# Designing a minibinder against a Gloeothece DUF29 protein

The target is a DUF29 domain-containing protein from Gloeothece.

Target sequence: MQTYDGDFYQWTVEQAQALRQRDLDSLDWDNLIEEIESLGKSDYARVSSKVMRIIQHKLKIDYVAIPECIKHWQHEIKVWQKDIKRQISPSMIRKLLVDLDELFLDAKDLVLDEYDVELPQECPYSLDELVSSEKR

Starting binder: SEELLERLLRLMRRALGGISRRMLEFFEPVKARYREFLRSGSEAAWNFFMRRLRNFMYAYDLDDIWERIFGMSPDELSEYLRRQ

Computed backbone of the complex, before any changes:
């Protein structure tokens, strides 16, 4: 009896029970779809934002190259790569490949907002080296 | 008025060192929930907005800011953001 807007916790309890019972007439289809899509979009944003930040920091290491900052930037990359490893999935890898150019342009814009440097027109990094420690 | 959203974006921009176009696009659904609160004035709409804001902040590693603001009323959050 609780609506989605009135008591969200109770709404989740009632909807889960309706799903267990396969009571299709009791399902709040529009809000269930929104909640499921929101979970997936949030999970992808968590991974893709870290990929963008890794690109940003690799660009800073490679093209801004301030000696006092390099160790710090490398450490931040390693932390993000560790987080990504726990969160990434095969379907996210496919979507990241589609999004890679856009993520690069976003990262490039953030570097150029802060530093007056020349940067590549296209992403010089593979997704593999972005999401995991590169061995060669 | 959407001043709360503008102040929130400024706070998050400072914390992140910039905002990408993709981040702004992902924030649009959060803004839509705040607009619903403005239309309805209901506590339920406020709670919905805050739930969406939480999801956004965790996705962008803004956990520290979220922990400072969760549980705030609209007036409390507006005042907090004004002072930031």
């Amino acid at each position: 009896m609780q609506t989605y807007d009135g008591d969200f916790y109770q709404w989740t309890v009632e909807q889960a029970q309706a799903l267990r019972q396969r009571d299709l007439d009791s399902l709040d289809w529009d809000n269930l779809i929104e909640e499921i899509e929101s979970l997936g979009k949030s999970d992808y944003a968590r991974v893709s934002s870290k990929v963008m930040r890794i690109i940003q920091h690799k660009l800073k290491i490679d093209y801004v190259a301030i000696p006092e900052c390099i160790k710090h930037w490398q450490h931040e990359i390693k932390v993000w790569q560790k987080d990504i490893k726990r969160q990434i999935s095969p379907s996210m890898i496919r979507k990241l490949l589609v999004d890679l150019d856009e993520l690069f342009l976003d990262a490039k814009d953030l570097v150029l907002d802060e530093y007056d440097v020349e940067l590549p027109q296209e992403c010089p990094y593979s997704l593999d080296e972005l999401v995991s420690s590169e061995k060669r | 008025s959407e001043e709360l959203l503008e102040r929130l974006l400024r706070l998050m921009r400072r914390a992140l060192g910039g905002i990408s176009r993709r981040m702004l696009e992902f924030f649009e659904p959060v803004k839509a929930r705040y607009r619903e609160f403005l239309r309805s004035g209901s506590e339920a709409a406020w709670n919905f907005f805050m739930r969406r804001l939480r999801n956004f902040m965790y996705a962008y590693d803004l956990d520290d800011i979220w922990e400072r603001i969760f549980g705030m009323s609209p007036d409390e959050l507006s005042e907090y953001l004004r002072r930031q």

All structures and effects on binding described here are computational predictions, not measurements.

## Helix 3 and the loop at binder position 16

The first mutant changes Phe48 to Lys and Arg52 to Glu in the binder's helix 3. In the starting design, our initial baseline, Phe48 rests against target Tyr4, while Arg52 hydrogen-bonds to that tyrosine and forms salt bridges with target Glu34 and Glu35.

The predicted result is a large loss of binding, and the mutant cannot be placed reliably on the target. Glutamate facing an acidic patch probably invites repulsion, though losing the aromatic ring may also matter.

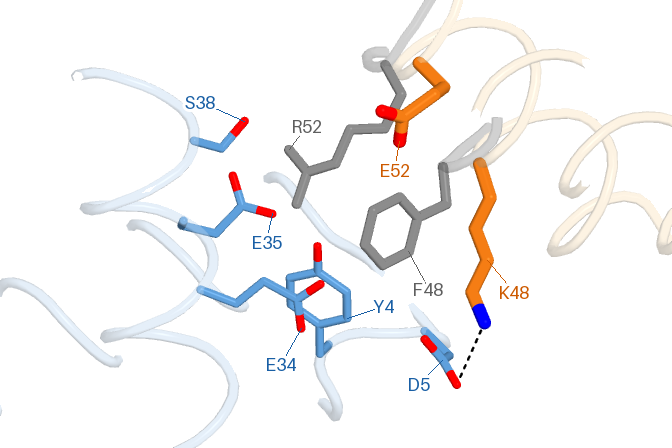
Phe48 to Lys and Arg52 to Glu near target Tyr4, Glu34 and Glu35, with old side chains gray, new ones orange and target residues blue. Each close-up shows one of several predicted models, with close polar atoms joined by dashes; the description keeps to bonds found in a majority of the models.

Next come Leu16 to Met, in a loop, and Arg21 to Tyr, in helix 2. The backbone of Leu16 hydrogen-bonds to target Arg53, and Arg21 grazes target Asp106.

This mutant is predicted to bind less strongly than the baseline. Its position on the target is uncertain, so no new contacts can be read. Removing a positive charge near acidic target residues is one possible cause.

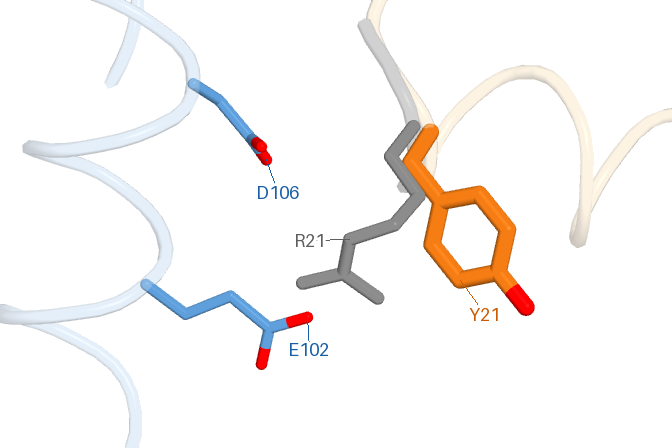
Arg21 to Tyr beside target Glu102 and Asp106.

## Around target Ser42, Ala45 and Arg46

Ala59 to Val is a single change in helix 3, where the alanine only brushes target Ser42, Ala45, Arg46 and Ser49.

Carrying Val59, the binder forms a predicted interaction far stronger than the baseline's, and this mutant becomes the new baseline. Valine sits snugly against target Ser42, Ala45 and Arg46, probably filling space that alanine leaves empty. Elsewhere, binder Asn55 gains a hydrogen bond to target Ser42, and binder Glu25 no longer lies close to the like charge of target Glu102.

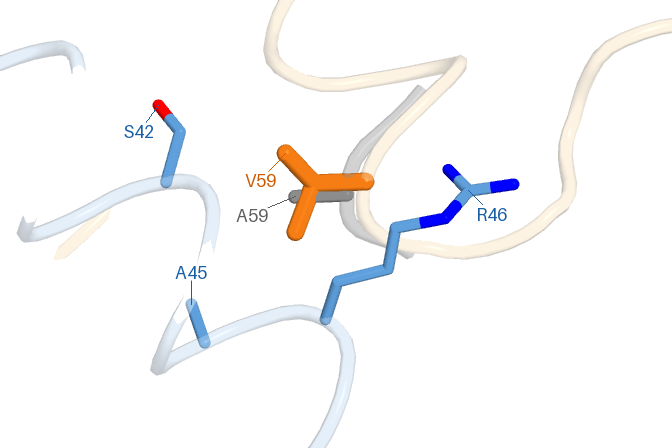
Ala59 to Val with target Ser42, Ala45 and Arg46.

The next mutant pairs Leu16 to Ala with Phe26 to Tyr. Leu16 reaches target Arg53 through its backbone, and Phe26, in helix 2, lies against target Lys41, Ser42 and Ala45.

The modelled effect is to weaken binding greatly. Ala16 keeps the backbone bond, while Tyr26 gains a hydrogen bond to target Ser42 but loses its packing with Ala45. The hydroxyl may displace the ring, or the shorter side chain at 16 may support the loop less well.

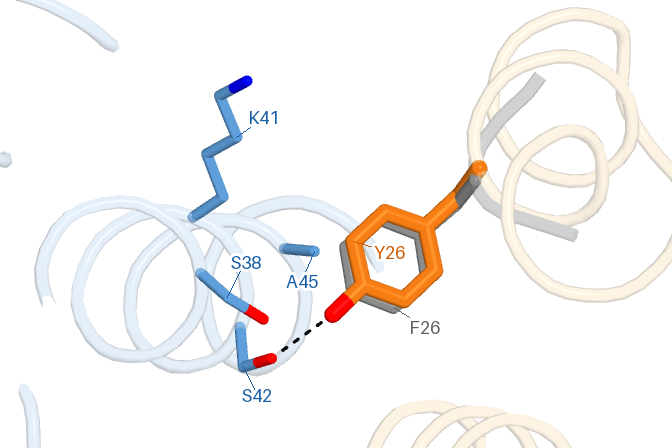
Phe26 to Tyr among target Ser38, Lys41, Ser42 and Ala45.

Phe26 to Thr and Val59 to Asp together replace two nonpolar residues that both press on target Ser42 and Ala45.

The computed verdict on binding is a loss. Thr26 makes no lasting contact. Asp59 hydrogen-bonds to target Ser42 and forms a salt bridge with Arg46, but leaves Ala45. Binder Asn55 loses its hydrogen bond, and binder Glu25 again approaches target Glu102. The new polar contacts apparently cannot repay the lost nonpolar packing.

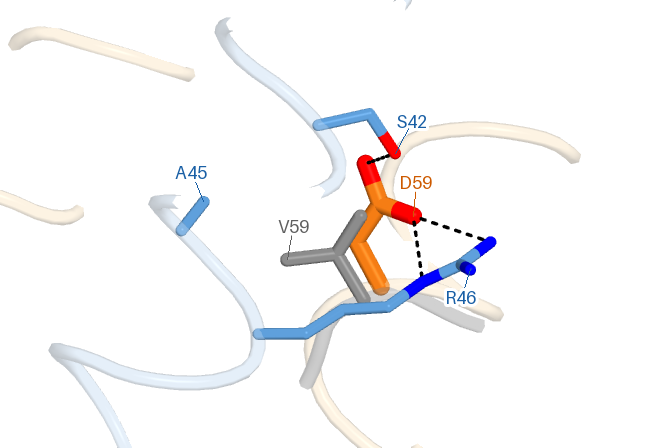
Val59 to Asp with target Ser42, Ala45 and Arg46.

Now consider Tyr58 to Arg, in helix 3, with Phe70 to Ala, in a loop. Tyr58 makes a backbone hydrogen bond with target Arg46, and Phe70 has no consistent contact with the target.

This mutant is predicted to bind more strongly, and both changes join the baseline. Arg58 only skims target Arg46, and Ala70 stays clear of the interface. The contacts do not explain the gain, and neither change can be credited alone.

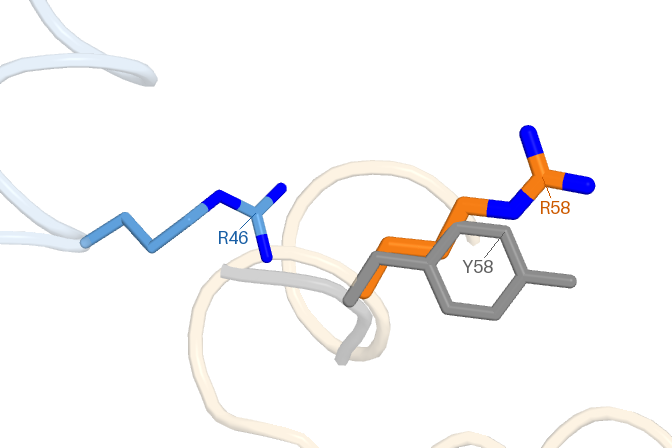
Tyr58 to Arg beside target Arg46.

## The target's N-terminal region and the neighboring helical face

Arg33 to Tyr, in helix 2, is combined with Arg58 to Pro. Arg33 forms a salt bridge with target Asp5, while Arg58 lightly touches target Arg46.

With these changes, the modelled interaction is far weaker than the baseline's. Tyr33 finds no stable partner, Pro58 still grazes target Arg46, and binder Asn55 loses its hydrogen bond. The missing salt bridge may contribute, as may proline's tendency to distort a helix.

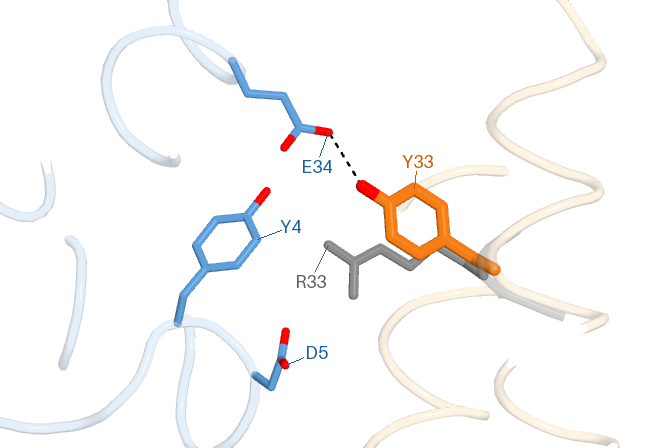
Arg33 to Tyr near target Tyr4, Asp5 and Glu34.

Ala44 to Ser and Phe48 to His both make helix 3 more polar. Ala44 sits against target Gly6, and Phe48 against target Tyr4 and Asp5.

The pair is expected to weaken binding sharply. Ser44 shifts to target Asp5, while His48 stays on Tyr4 and hydrogen-bonds to Glu34. Binder Arg33 trades target Asp5 for Glu34, and binder Arg52 moves its hydrogen bond from target Tyr4 to Ser38. This reshuffling suggests that nonpolar side chains seat better against the target's N-terminal loop.

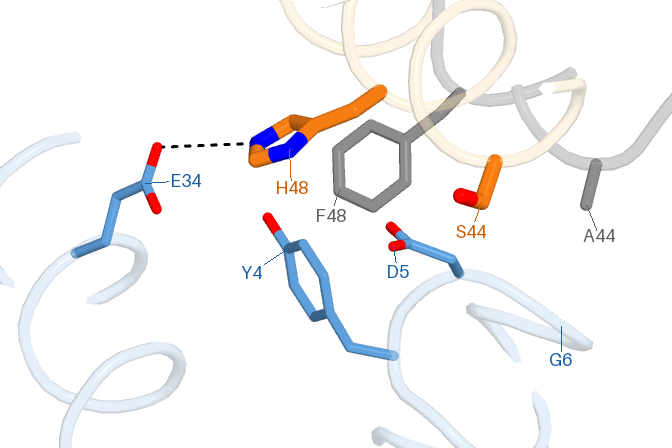
Phe48 to His and Ala44 to Ser with target Tyr4, Asp5, Gly6 and Glu34.

Asn55 to Asp puts a negative charge on the helix 3 residue that hydrogen-bonds to target Ser42.

The prediction is essentially no change in binding, and the baseline keeps Asn55. Asp55 has no persistent target contact, so the hydrogen bond seems dispensable. Its disappearance in other mutants is therefore more likely a symptom of an altered fit than a cause.

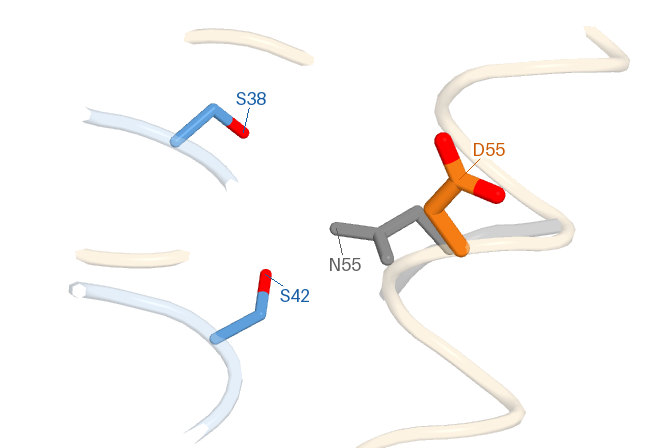
Asn55 to Asp near target Ser38 and Ser42.

The following mutant joins Phe26 to Val with Arg52 to Met. Phe26 covers target Lys41, Ser42 and Ala45, and Arg52 engages target Tyr4, Glu34 and Glu35.

This mutant is expected to bind less tightly. Neither new residue holds a target contact, binder Arg22 stops packing against target Asp99, and the Asn55 hydrogen bond disappears. Valine is presumably too short to replace the ring, and methionine cannot form salt bridges; either could account for the decline.

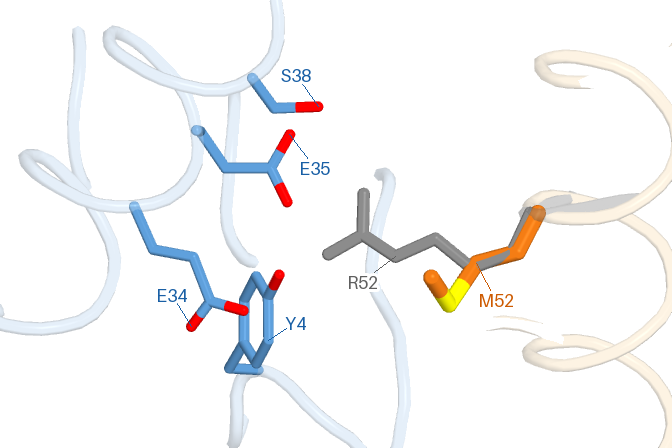
Arg52 to Met near target Tyr4, Glu34, Glu35 and Ser38.

Arg21 to His is then tested with Ala44 to His. In the current baseline, Arg21 forms a salt bridge with target Glu102, and Ala44 nestles against target Gly6.

Carrying both histidines, the binder makes a weaker predicted interaction than the baseline. His21 merely brushes target Asp106, and His44 has only glancing contact with target Asp5 and Gly6. Histidine is mostly uncharged at neutral pH, making it a poor substitute for arginine, and it may be too bulky at 44.

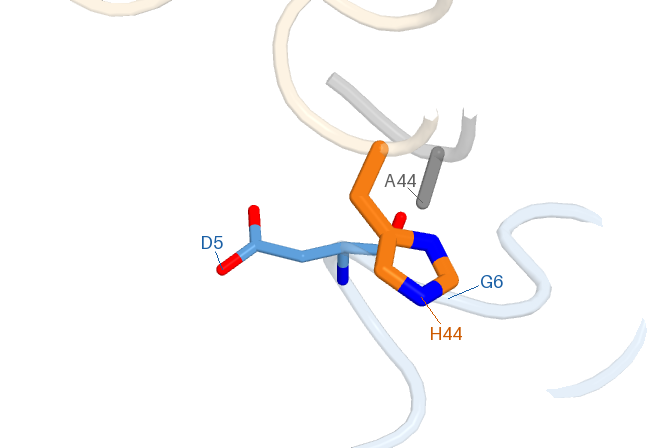
Ala44 to His beside target Asp5 and Gly6.

Val59 to Gly removes the side chain lying against target Ser42, Ala45 and Arg46.

The computed effect is to weaken binding substantially. Gly59 makes backbone hydrogen bonds with target Ser42 and Arg46, but the packing is gone. Binder Arg33 switches from target Asp5 to Glu34, binder Ala44 slides from target Gly6 to Asp5, and Asn55 loses its hydrogen bond. Valine's bulk probably helps seat the whole helix, and glycine may also make that helix less stable.

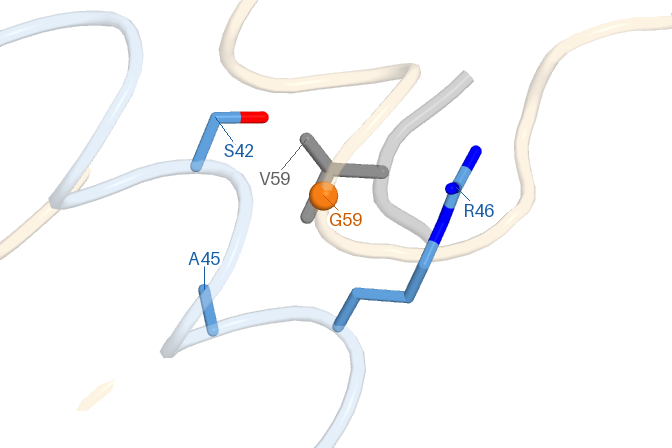
Val59 to Gly with target Ser42, Ala45 and Arg46.

Arg21 to His returns, this time with Arg33 to His. These helix 2 arginines form salt bridges with target Glu102 and Asp5, respectively.

The predicted call is a loss of binding. His21 only skims target Glu102 and Asp106, and His33 has no regular partner. Positive charge appears useful opposite these acidic residues, although the pair does not show which arginine matters more.

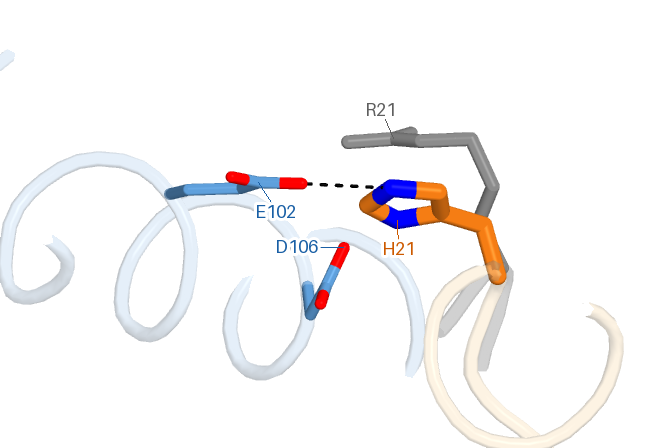
Arg21 to His beside target Glu102 and Asp106.

Phe26 to Leu, made alone, exchanges the ring on target Lys41, Ser42 and Ala45 for a smaller nonpolar group.

The Leu26 mutant is predicted to bind more weakly. Leucine just reaches target Ala45, and binder Asn55 loses its hydrogen bond. This isolated change suggests that hydrophobicity is not enough, and that the patch suits phenylalanine's broad, flat shape.

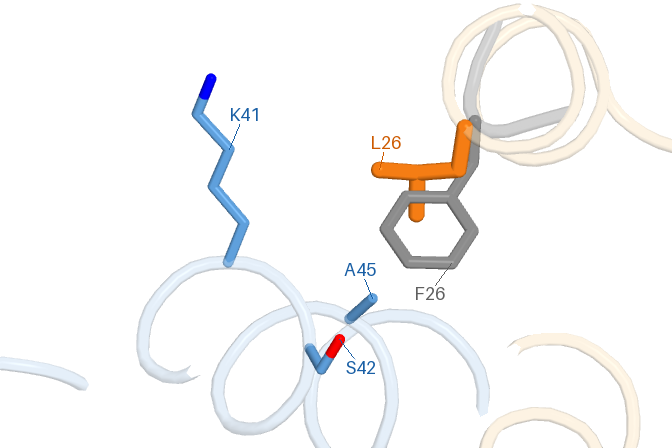
Phe26 to Leu with target Lys41, Ser42 and Ala45.

## The binder loop leading into helix 2

Gly17 to Asp, in the loop, comes with Tyr60 to Phe, in helix 3. Gly17 makes slight contact with target Arg53, and Tyr60 leans on target Ser49.

With this pair, the modelled interaction is stronger than the baseline's, and both changes are kept. Asp17 forms backbone hydrogen bonds with target Arg53 and Gln56 and a salt bridge with Lys60, despite lying near the like-charged Glu114. Phe60 still rests on target Ser49, and binder Arg22 shifts its packing from target Asp99 to Asp106. Better anchoring of the loop is a plausible reason, but removing the tyrosine hydroxyl may contribute too.

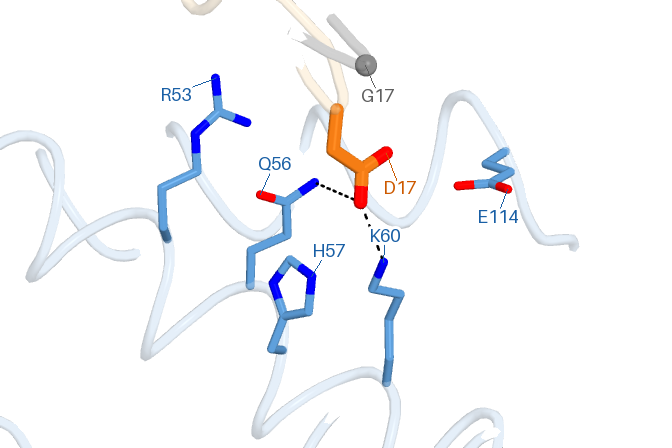
Gly17 to Asp among target Arg53, Gln56, His57, Lys60 and Glu114.

Ser20 to Leu is paired with Phe26 to Ile. Ser20, in the loop, sits against target Asp106, while Phe26 spans target Lys41, Ser42 and Ala45.

These changes are predicted to weaken binding severely, and no dependable bound arrangement emerges. Leucine may crowd the target's aspartate, and isoleucine may cover too little of the ring's patch, but there are no reliable contacts to confirm either idea.

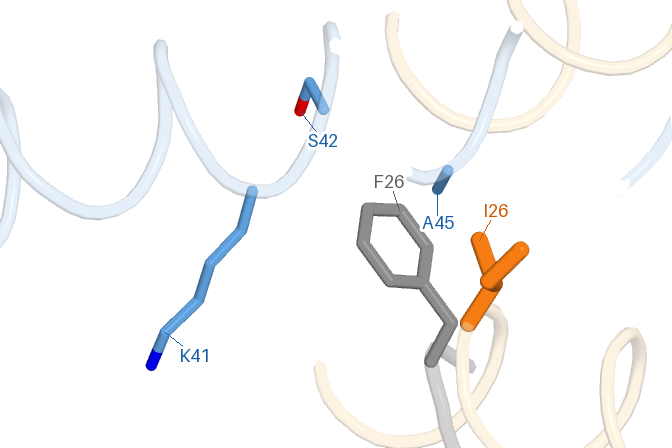
Phe26 to Ile, with the mutant laid onto the earlier design's pose, near target Lys41, Ser42 and Ala45.

## What this target wants from a binder

The best design carries Gly17 to Asp, Tyr58 to Arg, Ala59 to Val, Tyr60 to Phe and Phe70 to Ala. Its interface is modelled with confidence, and its predicted binding is far stronger than the starting design's.

Final binder: SEELLERLLRLMRRALDGISRRMLEFFEPVKARYREFLRSGSEAAWNFFMRRLRNFMRVFDLDDIWERIAGMSPDELSEYLRRQ

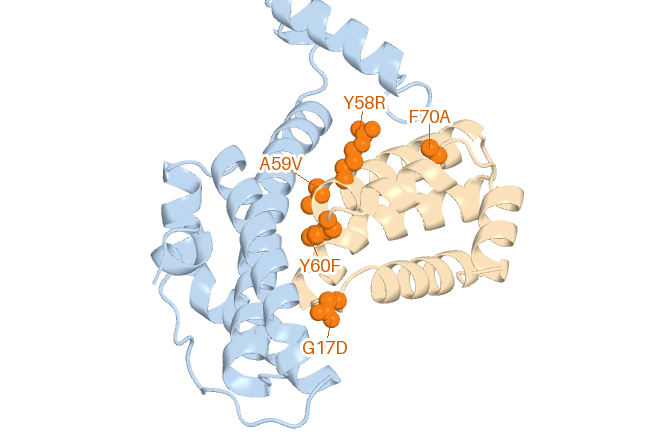
The final complex, with the target pale blue, the binder pale orange and side chains that differ from the start as orange spheres.

The predictions favor close nonpolar packing around target Ser42 and Ala45, with a compact branched valine at binder position 59 and phenylalanine at 26. Both preferences are supported by single changes. At the target's N-terminal loop, paired changes point to a small alanine at binder position 44 and a nonpolar ring at 48.

Around that packing, the models favor complementary charges: binder Arg33 opposite target Asp5, Arg52 opposite Glu34 and Glu35, Arg21 near Glu102, and Asp17 opposite Lys60. Binder Arg22, paired with target Asp99 and Glu102, and binder Asp61, paired with target Lys50, fit this pattern but are untested. Binder Phe60 keeps a ring against target Ser49, while position 55 tolerates asparagine or aspartate.

The predictions argue against shrinking the side chains at binder positions 26 and 59, removing arginines that face acidic patches, and probably putting proline in helix 3. They also discourage trading close packing for a new hydrogen bond or salt bridge.